# Fitting a helical minibinder to a fungal lectin domain

This site posed a problem of mixed chemistry: aromatic and aliphatic side chains lay among loops bearing charges, hydroxyls and exposed backbone. A binder had to cover the greasy parts without stranding the polar groups. The target was a ricin B lectin domain-containing protein from Rhodocollybia butyracea.

Target sequence: MSLQSGRNYRIVNLANGHRLGDLHNGRIYEKWKAVQYPGPYWTLQNTHTGKFLMISDVRNPAGKRVEVGHFQIGWKLAPRGGNYYMIALWTSVNRGPAVVLNAVNISQNSTVELVNGSYNQVWEFQPA

Starting minibinder, 64 residues: MSENARKFERIGRQLLDSGGDPEAALRDFEALAMAQPPTDEMFAIYLELRNRFLEKIERAAREQ

The two are predicted to dock like this:
Amino acid sequence: MSLQSGRNYRIVNLANGHRLGDLHNGRIYEKWKAVQYPGPYWTLQNTHTGKFLMISDVRNPAGKRVEVGHFQIGWKLAPRGGNYYMIALWTSVNRGPAVVLNAVNISQNSTVELVNGSYNQVWEFQPA
Amino acid sequence: MSENARKFERIGRQLLDSGGDPEAALRDFEALAMAQPPTDEMFAIYLELRNRFLEKIERAAREQ
Repeated sequence: MSLQSGRNYRIVNLANGHRLGDLHNGRIYEKWKAVQYPGPYWTLQNTHTGKFLMISDVRNPAGKRVEVGHFQIGWKLAPRGGNYYMIALWTSVNRGPAVVLNAVNISQNSTVELVNGSYNQVWEFQPA
Repeated sequence: MSENARKFERIGRQLLDSGGDPEAALRDFEALAMAQPPTDEMFAIYLELRNRFLEKIERAAREQ
């Protein structure tokens, strides 16, 4: 199954079931609109808060916490079979391995990390 | 200048100052720019930084 631009998804970590969410007024909103643009790159926008999944510094990005905000960046969504993807930072200027969204634990914020083969770097895009 | 324009400029300069292939860096910058709203403010930043990328590419080509 391939992602469809403009469709909403819940984004769920394969290793631990962590659901990407944005906290607003004491609630966590877990639906993300995925919109494709040339590259292809994808924006991921929380459907309730309007905030995008983003990072604000691309120098030495490994270990940096992902953010939500109104600044738009694109992500590369790399297929891992079925509806599973890695969510890679869009940049290609660093000559090292790709930097991907990585779950820290089942209840905490995610970071971007160098690809390491772990299931905590694999995310299920569940139509929502 | 808006906060998003400051972020656009900051990340764009980080890409410009990267040590990698300047043509690849320009492609990353173009991808970032395509994600931004088409405001006059964003376009001005885009044009300035794009020119700096092109100058860097030209310099690299002359030094080969």

All structures and outcomes here came from computational prediction and assessment of the interface, not from measurement.

Initially, the binder's first helix lay along target S56 to R59 and F71. Its second helix reached target Y37, Y41, F71 to I73, and the loop from W90 to V93. Each variant was made from, and compared with, the best design so far, called the parent.

## 1. Positions 7 and 35

With K to M at position 7 and A to L at position 35, the variant was predicted to bind more tightly and became the parent. Binder M7 kept lysine's contact with target F71 and added S56. Where alanine had touched target Y37 and Q72, leucine also reached Y41, T43 and I73. Better nonpolar coverage probably outweighed a lost hydrogen bond from binder N4 to target H70, though neither replacement was tested alone.

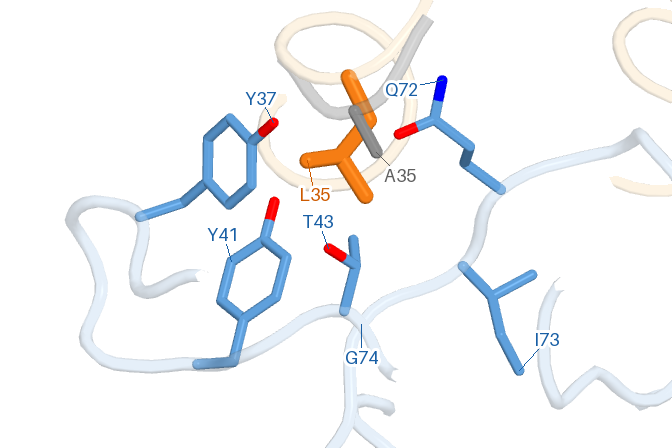
A to L at position 35, with the old side chain gray, the new one orange, and target residues including Y37, Y41 and I73 blue. The close-ups each come from a single predicted structure, whose polar contacts are dashed; the text follows the consensus of the predictions, so the two can differ.

## 2. Positions 11 and 14

The computed effect of I to Y at position 11 with Q to I at position 14 was strongly negative. No reliable binding geometry emerged. Binder I11 had nestled among target S56, V58, F71 and W90, where tyrosine may have been too large. Isoleucine also could not reproduce the hydrogen bond from binder Q14 to the target's V58 backbone.

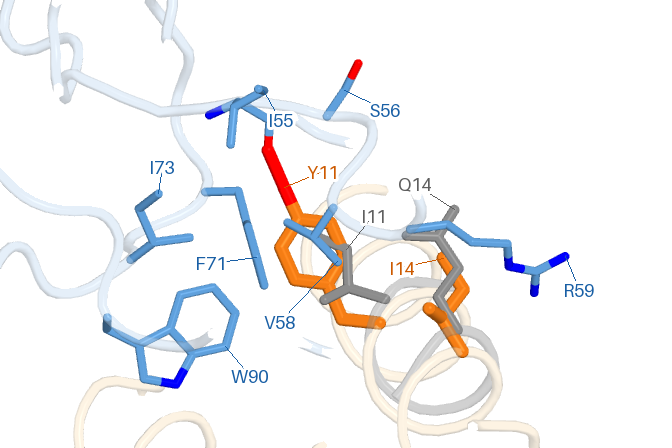
I to Y at position 11 and Q to I at position 14, near target V58, R59 and F71.

## 3. Positions 31 and 32

Predicted affinity fell sharply after A to P at position 31 and L to D at position 32. The binder could not be placed with confidence. Its A31 had touched target Y41, and its L32 had rested against target F71, I73 and W90. Proline could have distorted the second helix, while aspartate would be costly to bury among those hydrophobic groups.

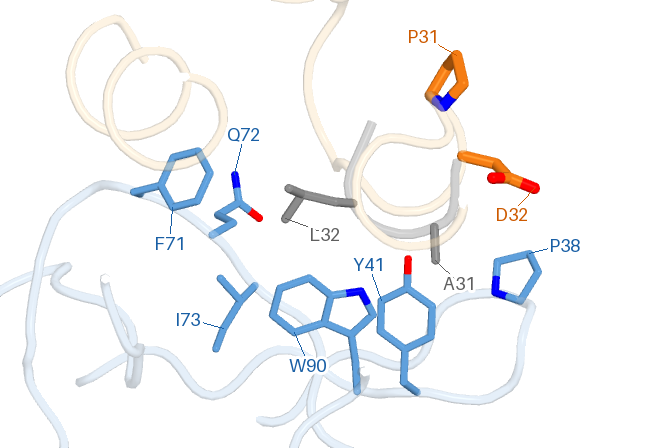
A to P at position 31 and L to D at position 32, overlaid on the parent's pose near target Y41, F71 and W90.

## 4. Positions 31 and 35

The variant carrying A to L at position 31 and L to R at position 35 was predicted to bind far less tightly. Its orientation was uncertain. Leucine may have crowded target Y41, while arginine brought charge to a position that had covered target Y37, Y41 and I73.

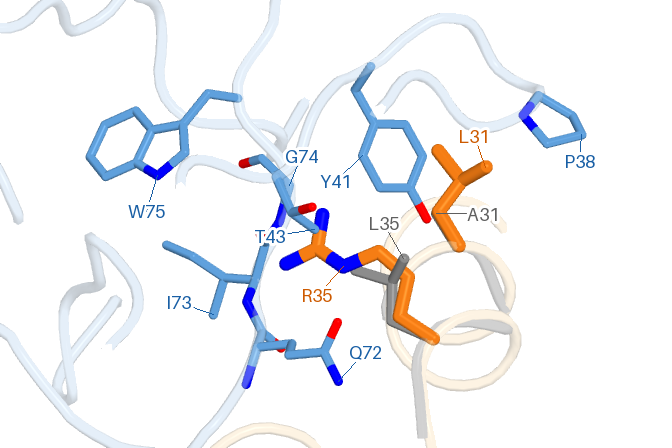
A to L at position 31 and L to R at position 35, overlaid on the parent's pose near target Y41, T43 and I73.

## 5. Positions 4 and 35

Combining N to D at position 4 with L to N at position 35 was very unfavorable for computed binding. No convincing complex formed. Aspartate put a charge where binder N4 had touched target F71, and asparagine was probably a poor substitute for leucine against the target's Y37 and Y41 rings.

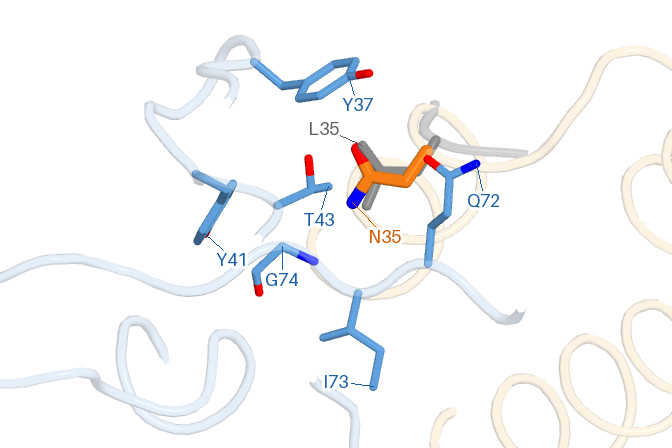
L to N at position 35, near target Y37, Y41 and I73.

## 6. Positions 8, 24 and 32

Expected affinity decreased following F to Y at position 8, A to S at position 24 and L to M at position 32. Binder Y8 still touched target F71, and binder S24 made no lasting contact where alanine had grazed target S92 and V93. Methionine kept target F71 but lost I73 and W90. Binder I11 and D28 also lost contact with target W90, so disengagement from that ring plausibly contributed.

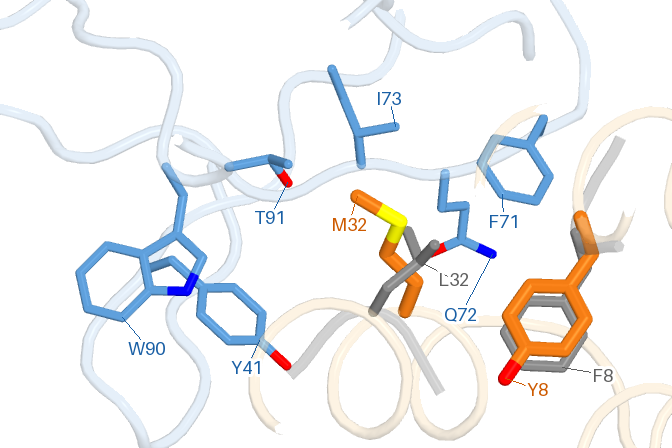
L to M at position 32 and F to Y at position 8, near target F71, I73 and W90.

## 7. Position 32

With L to Y at position 32 alone, the modelled complex was much weaker than the parent's. The binder found no dependable placement. The space bounded by target F71, I73 and W90 apparently suited a compact, branched leucine much better than a rigid phenol ring.

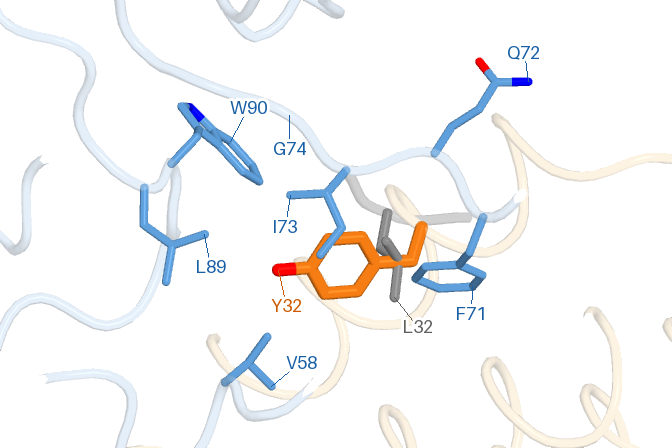
L to Y at position 32, near target F71, I73 and W90.

## 8. Positions 7 and 35

M to R at position 7 with L to M at position 35 was negative for computed binding. Arginine retained target F71 but lost S56. Methionine stayed against target Y37, Y41 and I73, trading its fit against T43 and Q72 for G74 and a backbone hydrogen bond to Q72. Binder N4 regained its bond to target H70, so the contacts did not clearly explain the decline.

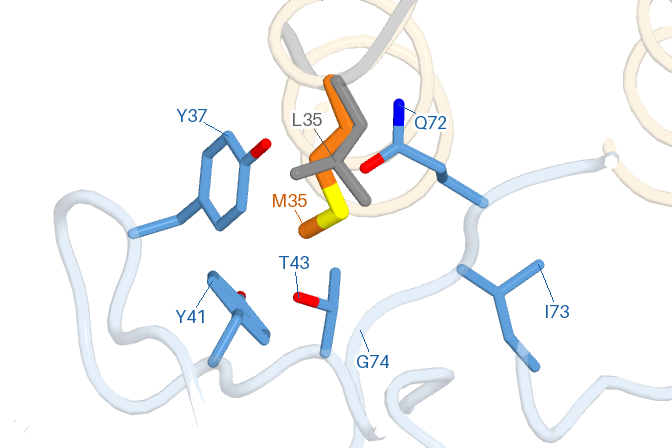
L to M at position 35, near target Y37, Y41 and G74.

## 9. Positions 7 and 31

Predicted affinity dropped steeply after M to K at position 7 and A to T at position 31. The binding mode was unresolved. Lysine had been accommodated beside target F71 in the starting design, which cast suspicion on threonine, a poorer helix former than alanine, next to target Y41. The two effects were not separated.

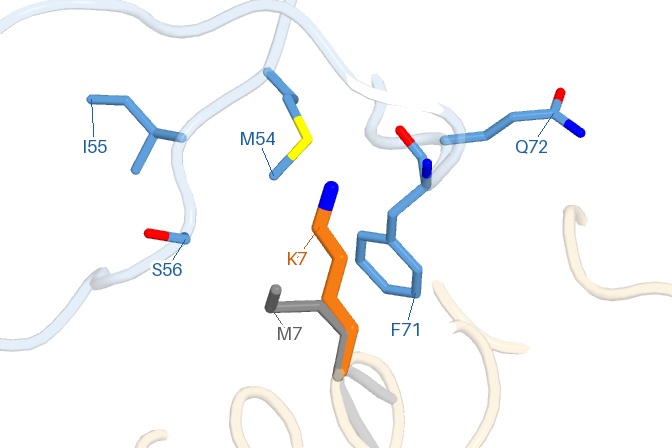
M to K at position 7, overlaid on the parent's pose near target S56 and F71.

## 10. Positions 31 and 35

With A to L at position 31 and L to Y at position 35, the variant was expected to bind far more weakly. No trustworthy arrangement replaced the parent's contacts around target Y37 and Y41. Since variant 4 shared leucine at binder position 31, tyrosine could not be singled out.

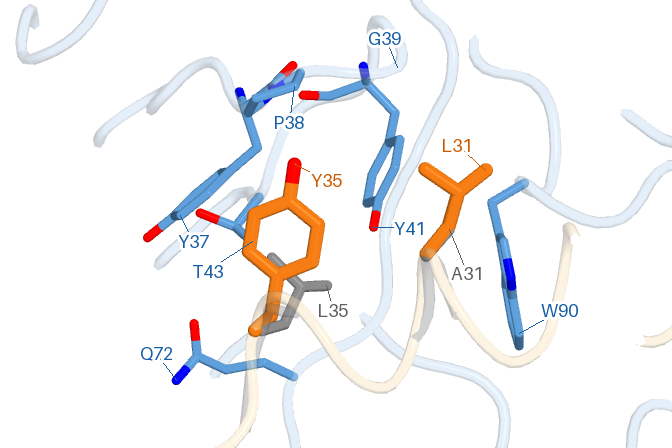
A to L at position 31 and L to Y at position 35, overlaid on the parent's pose near target Y37, Y41 and W90.

## 11. Positions 11, 24 and 28

The computed outcome of I to Y at position 11, A to F at position 24 and D to T at position 28 was strongly negative. The interface was undefined. Binder D28 had hydrogen-bonded to target S92 and the S92 and V93 backbone, a network threonine was unlikely to preserve. The rings added at buried position 11 and peripheral position 24 may also have interfered.

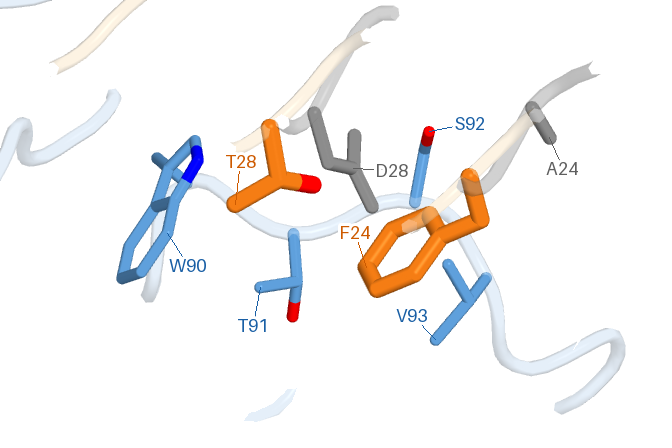
D to T at position 28 and A to F at position 24, overlaid on the parent's pose near target W90 to V93.

## 12. Positions 7 and 11

Modelled affinity increased following M to L at position 7 and I to L at position 11, and both were carried forward. Binder L7 kept target F71 but lost S56. Binder L11 retained target S56, V58 and F71, exchanging W90 for D57. The contacts showed no obvious net gain, though leucine's greater helix preference over isoleucine may have helped.

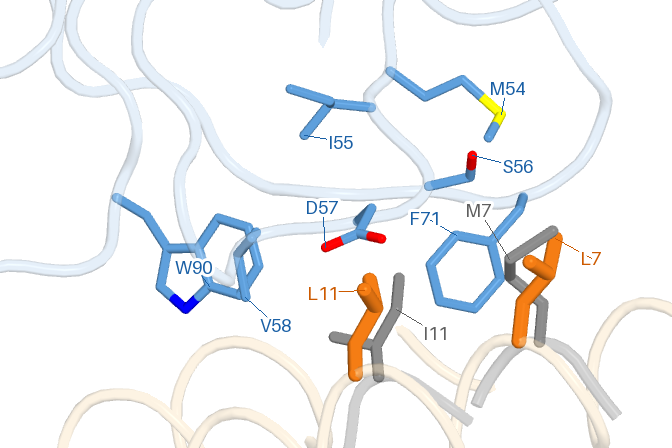
M to L at position 7 and I to L at position 11, near target S56, D57, V58 and F71.

## 13. Position 38

The variant with P to K at position 38 was predicted to bind more tightly and became the parent. Neither residue at this binder loop position touched the target consistently. Elsewhere, the backbone of binder G19 and G20 gained hydrogen bonds to target N94, while binder M34 left target Y41. The benefit was presumably indirect, perhaps through a more flexible loop.

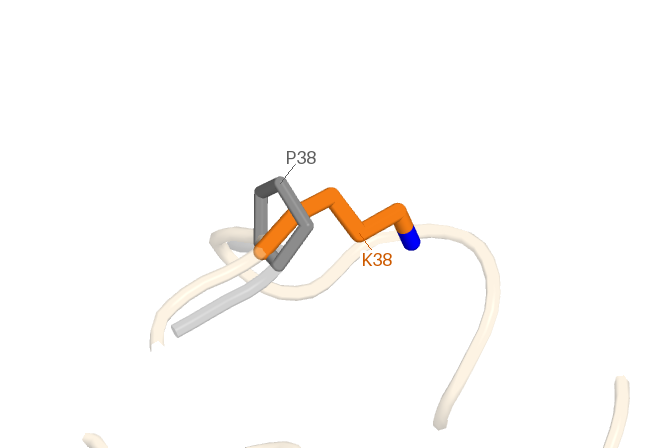
P to K at position 38, with no target residue near enough to draw.

## 14. Positions 31 and 34

A to H at position 31 with M to A at position 34 was unfavorable for computed binding. Histidine preserved the contact with target Y41, but alanine lost methionine's reach to target Y37 and P38. The bonds to target N94 also disappeared, and binder D28 shifted its hydrogen bonding from target T91 to S92. Any of these changes could have contributed.

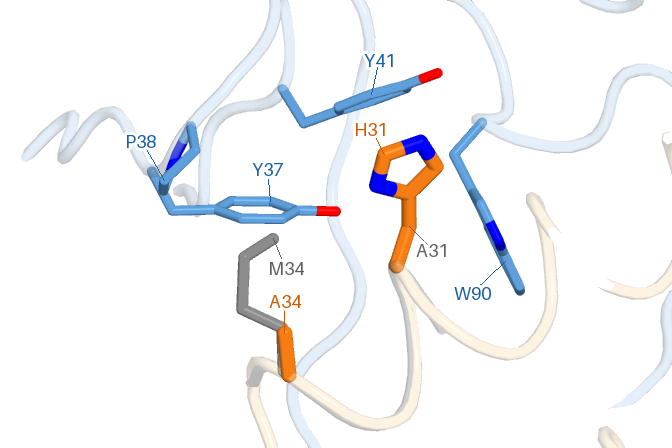
A to H at position 31 and M to A at position 34, near target Y37, P38 and Y41.

## 15. Positions 7, 15 and 36

Expected affinity fell greatly after L to F at position 7, L to Y at position 15 and Q to Y at position 36. No credible docking remained. Binder L7 and L15 had touched target F71 and T91 respectively, and binder Q36 had hydrogen-bonded to the target's Q72 backbone. The rings may have crowded the interface while removing that bond.

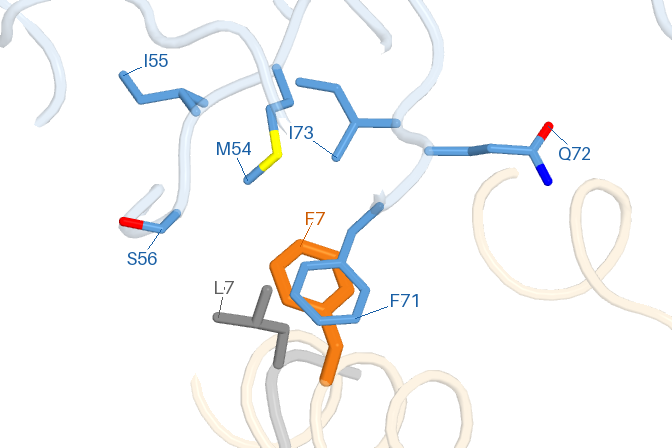
L to F at position 7, near target M54, S56 and F71.

## 16. Positions 4 and 7

With N to K at position 4 and L to E at position 7, the variant was predicted to bind far less tightly. Both original residues had leaned on target F71. Lysine only grazed target H70 and F71, while glutamate stayed against the F71 ring, probably a poor environment for a carboxylate. Binder L11 and Q14 also lost target D57, and new contacts elsewhere evidently did not compensate.

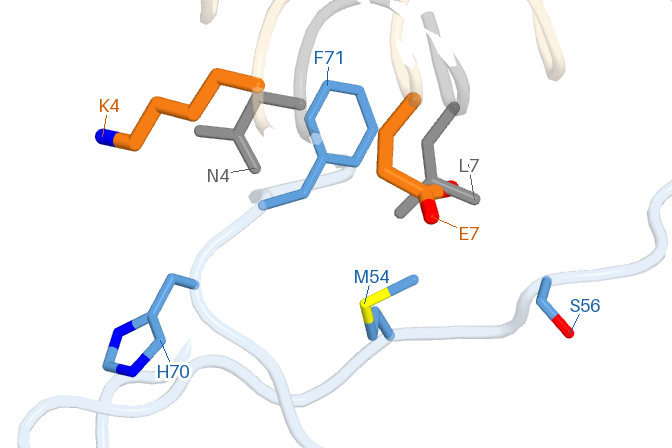
N to K at position 4 and L to E at position 7, near target H70 and F71.

## 17. Positions 34, 35 and 47

The computed effect of M to A at position 34, L to W at position 35 and L to E at position 47 was positive, and all were kept. Tryptophan retained target Y37 and I73, exchanging T43 and Q72 for Y41, G74 and W90. Alanine only brushed target Y37, where methionine had covered Y37 and P38. Binder position 47, on the third helix, still made no stable contact. The indole's fit among aromatic rings was an attractive explanation, but no variant isolated it.

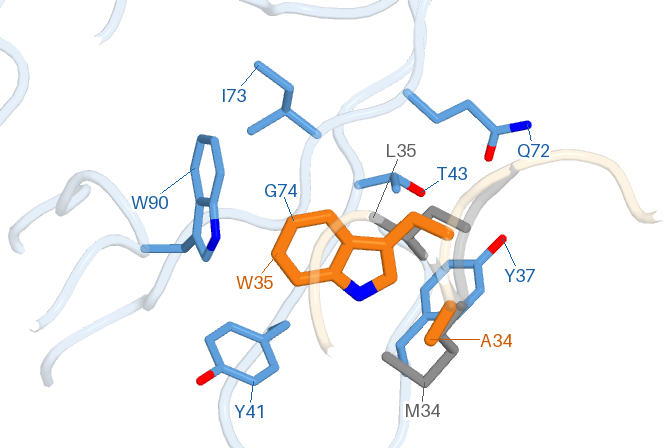
L to W at position 35 and M to A at position 34, near target Y37, Y41 and W90.

## 18. Positions 4, 11 and 25

Predicted affinity decreased sharply following N to S at position 4, L to D at position 11 and A to Y at position 25. The binder's placement became uncertain. Aspartate put charge where leucine had met target V58 and F71, a likely penalty. Serine may also have missed asparagine's bond to target H70, and tyrosine may have crowded target V93, which alanine had touched.

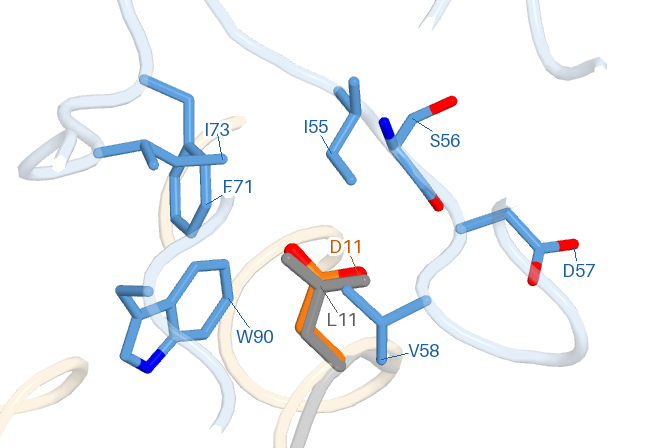
L to D at position 11, overlaid on the parent's pose near target D57, V58 and F71.

## What this target wants from a binder

Variant 17 was the best overall, with far better predicted binding than the start and a confidently modelled interface. It differed from the start by carrying L7, L11, A34, W35, K38 and E47.

Final sequence: MSENARLFERLGRQLLDSGGDPEAALRDFEALAAWQPKTDEMFAIYEELRNRFLEKIERAAREQ

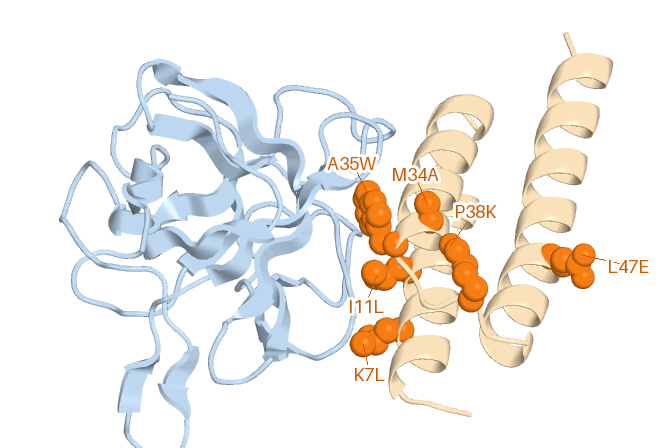
The final complex, with the target pale blue, the binder pale orange, and side chains that differ from the start as orange spheres.

The predictions favored a hydrophobic collar around target F71, formed by binder F8 and leucines at positions 7, 11 and 32. They also favored a large hydrophobic residue at binder position 35, ultimately tryptophan, against target Y37, Y41 and W90. Alanine remained at position 31, and lysine was preferred to proline at position 38.

Around that core, the favored design kept hydrogen bonds to target backbone: binder N4 to target H70, and likewise R10 to S56, Q14 to V58, D28 to S92 and V93, and Q36 to Q72. Binder R10 also formed a salt bridge with target D57.

The predictions disfavored tyrosine at binder position 32 most directly. On the less certain evidence of combined replacements, they also argued against charge at positions 7, 11, 32 and 35, tyrosine at position 11, replacing A31, and giving up the polar side chains that held the target's backbone.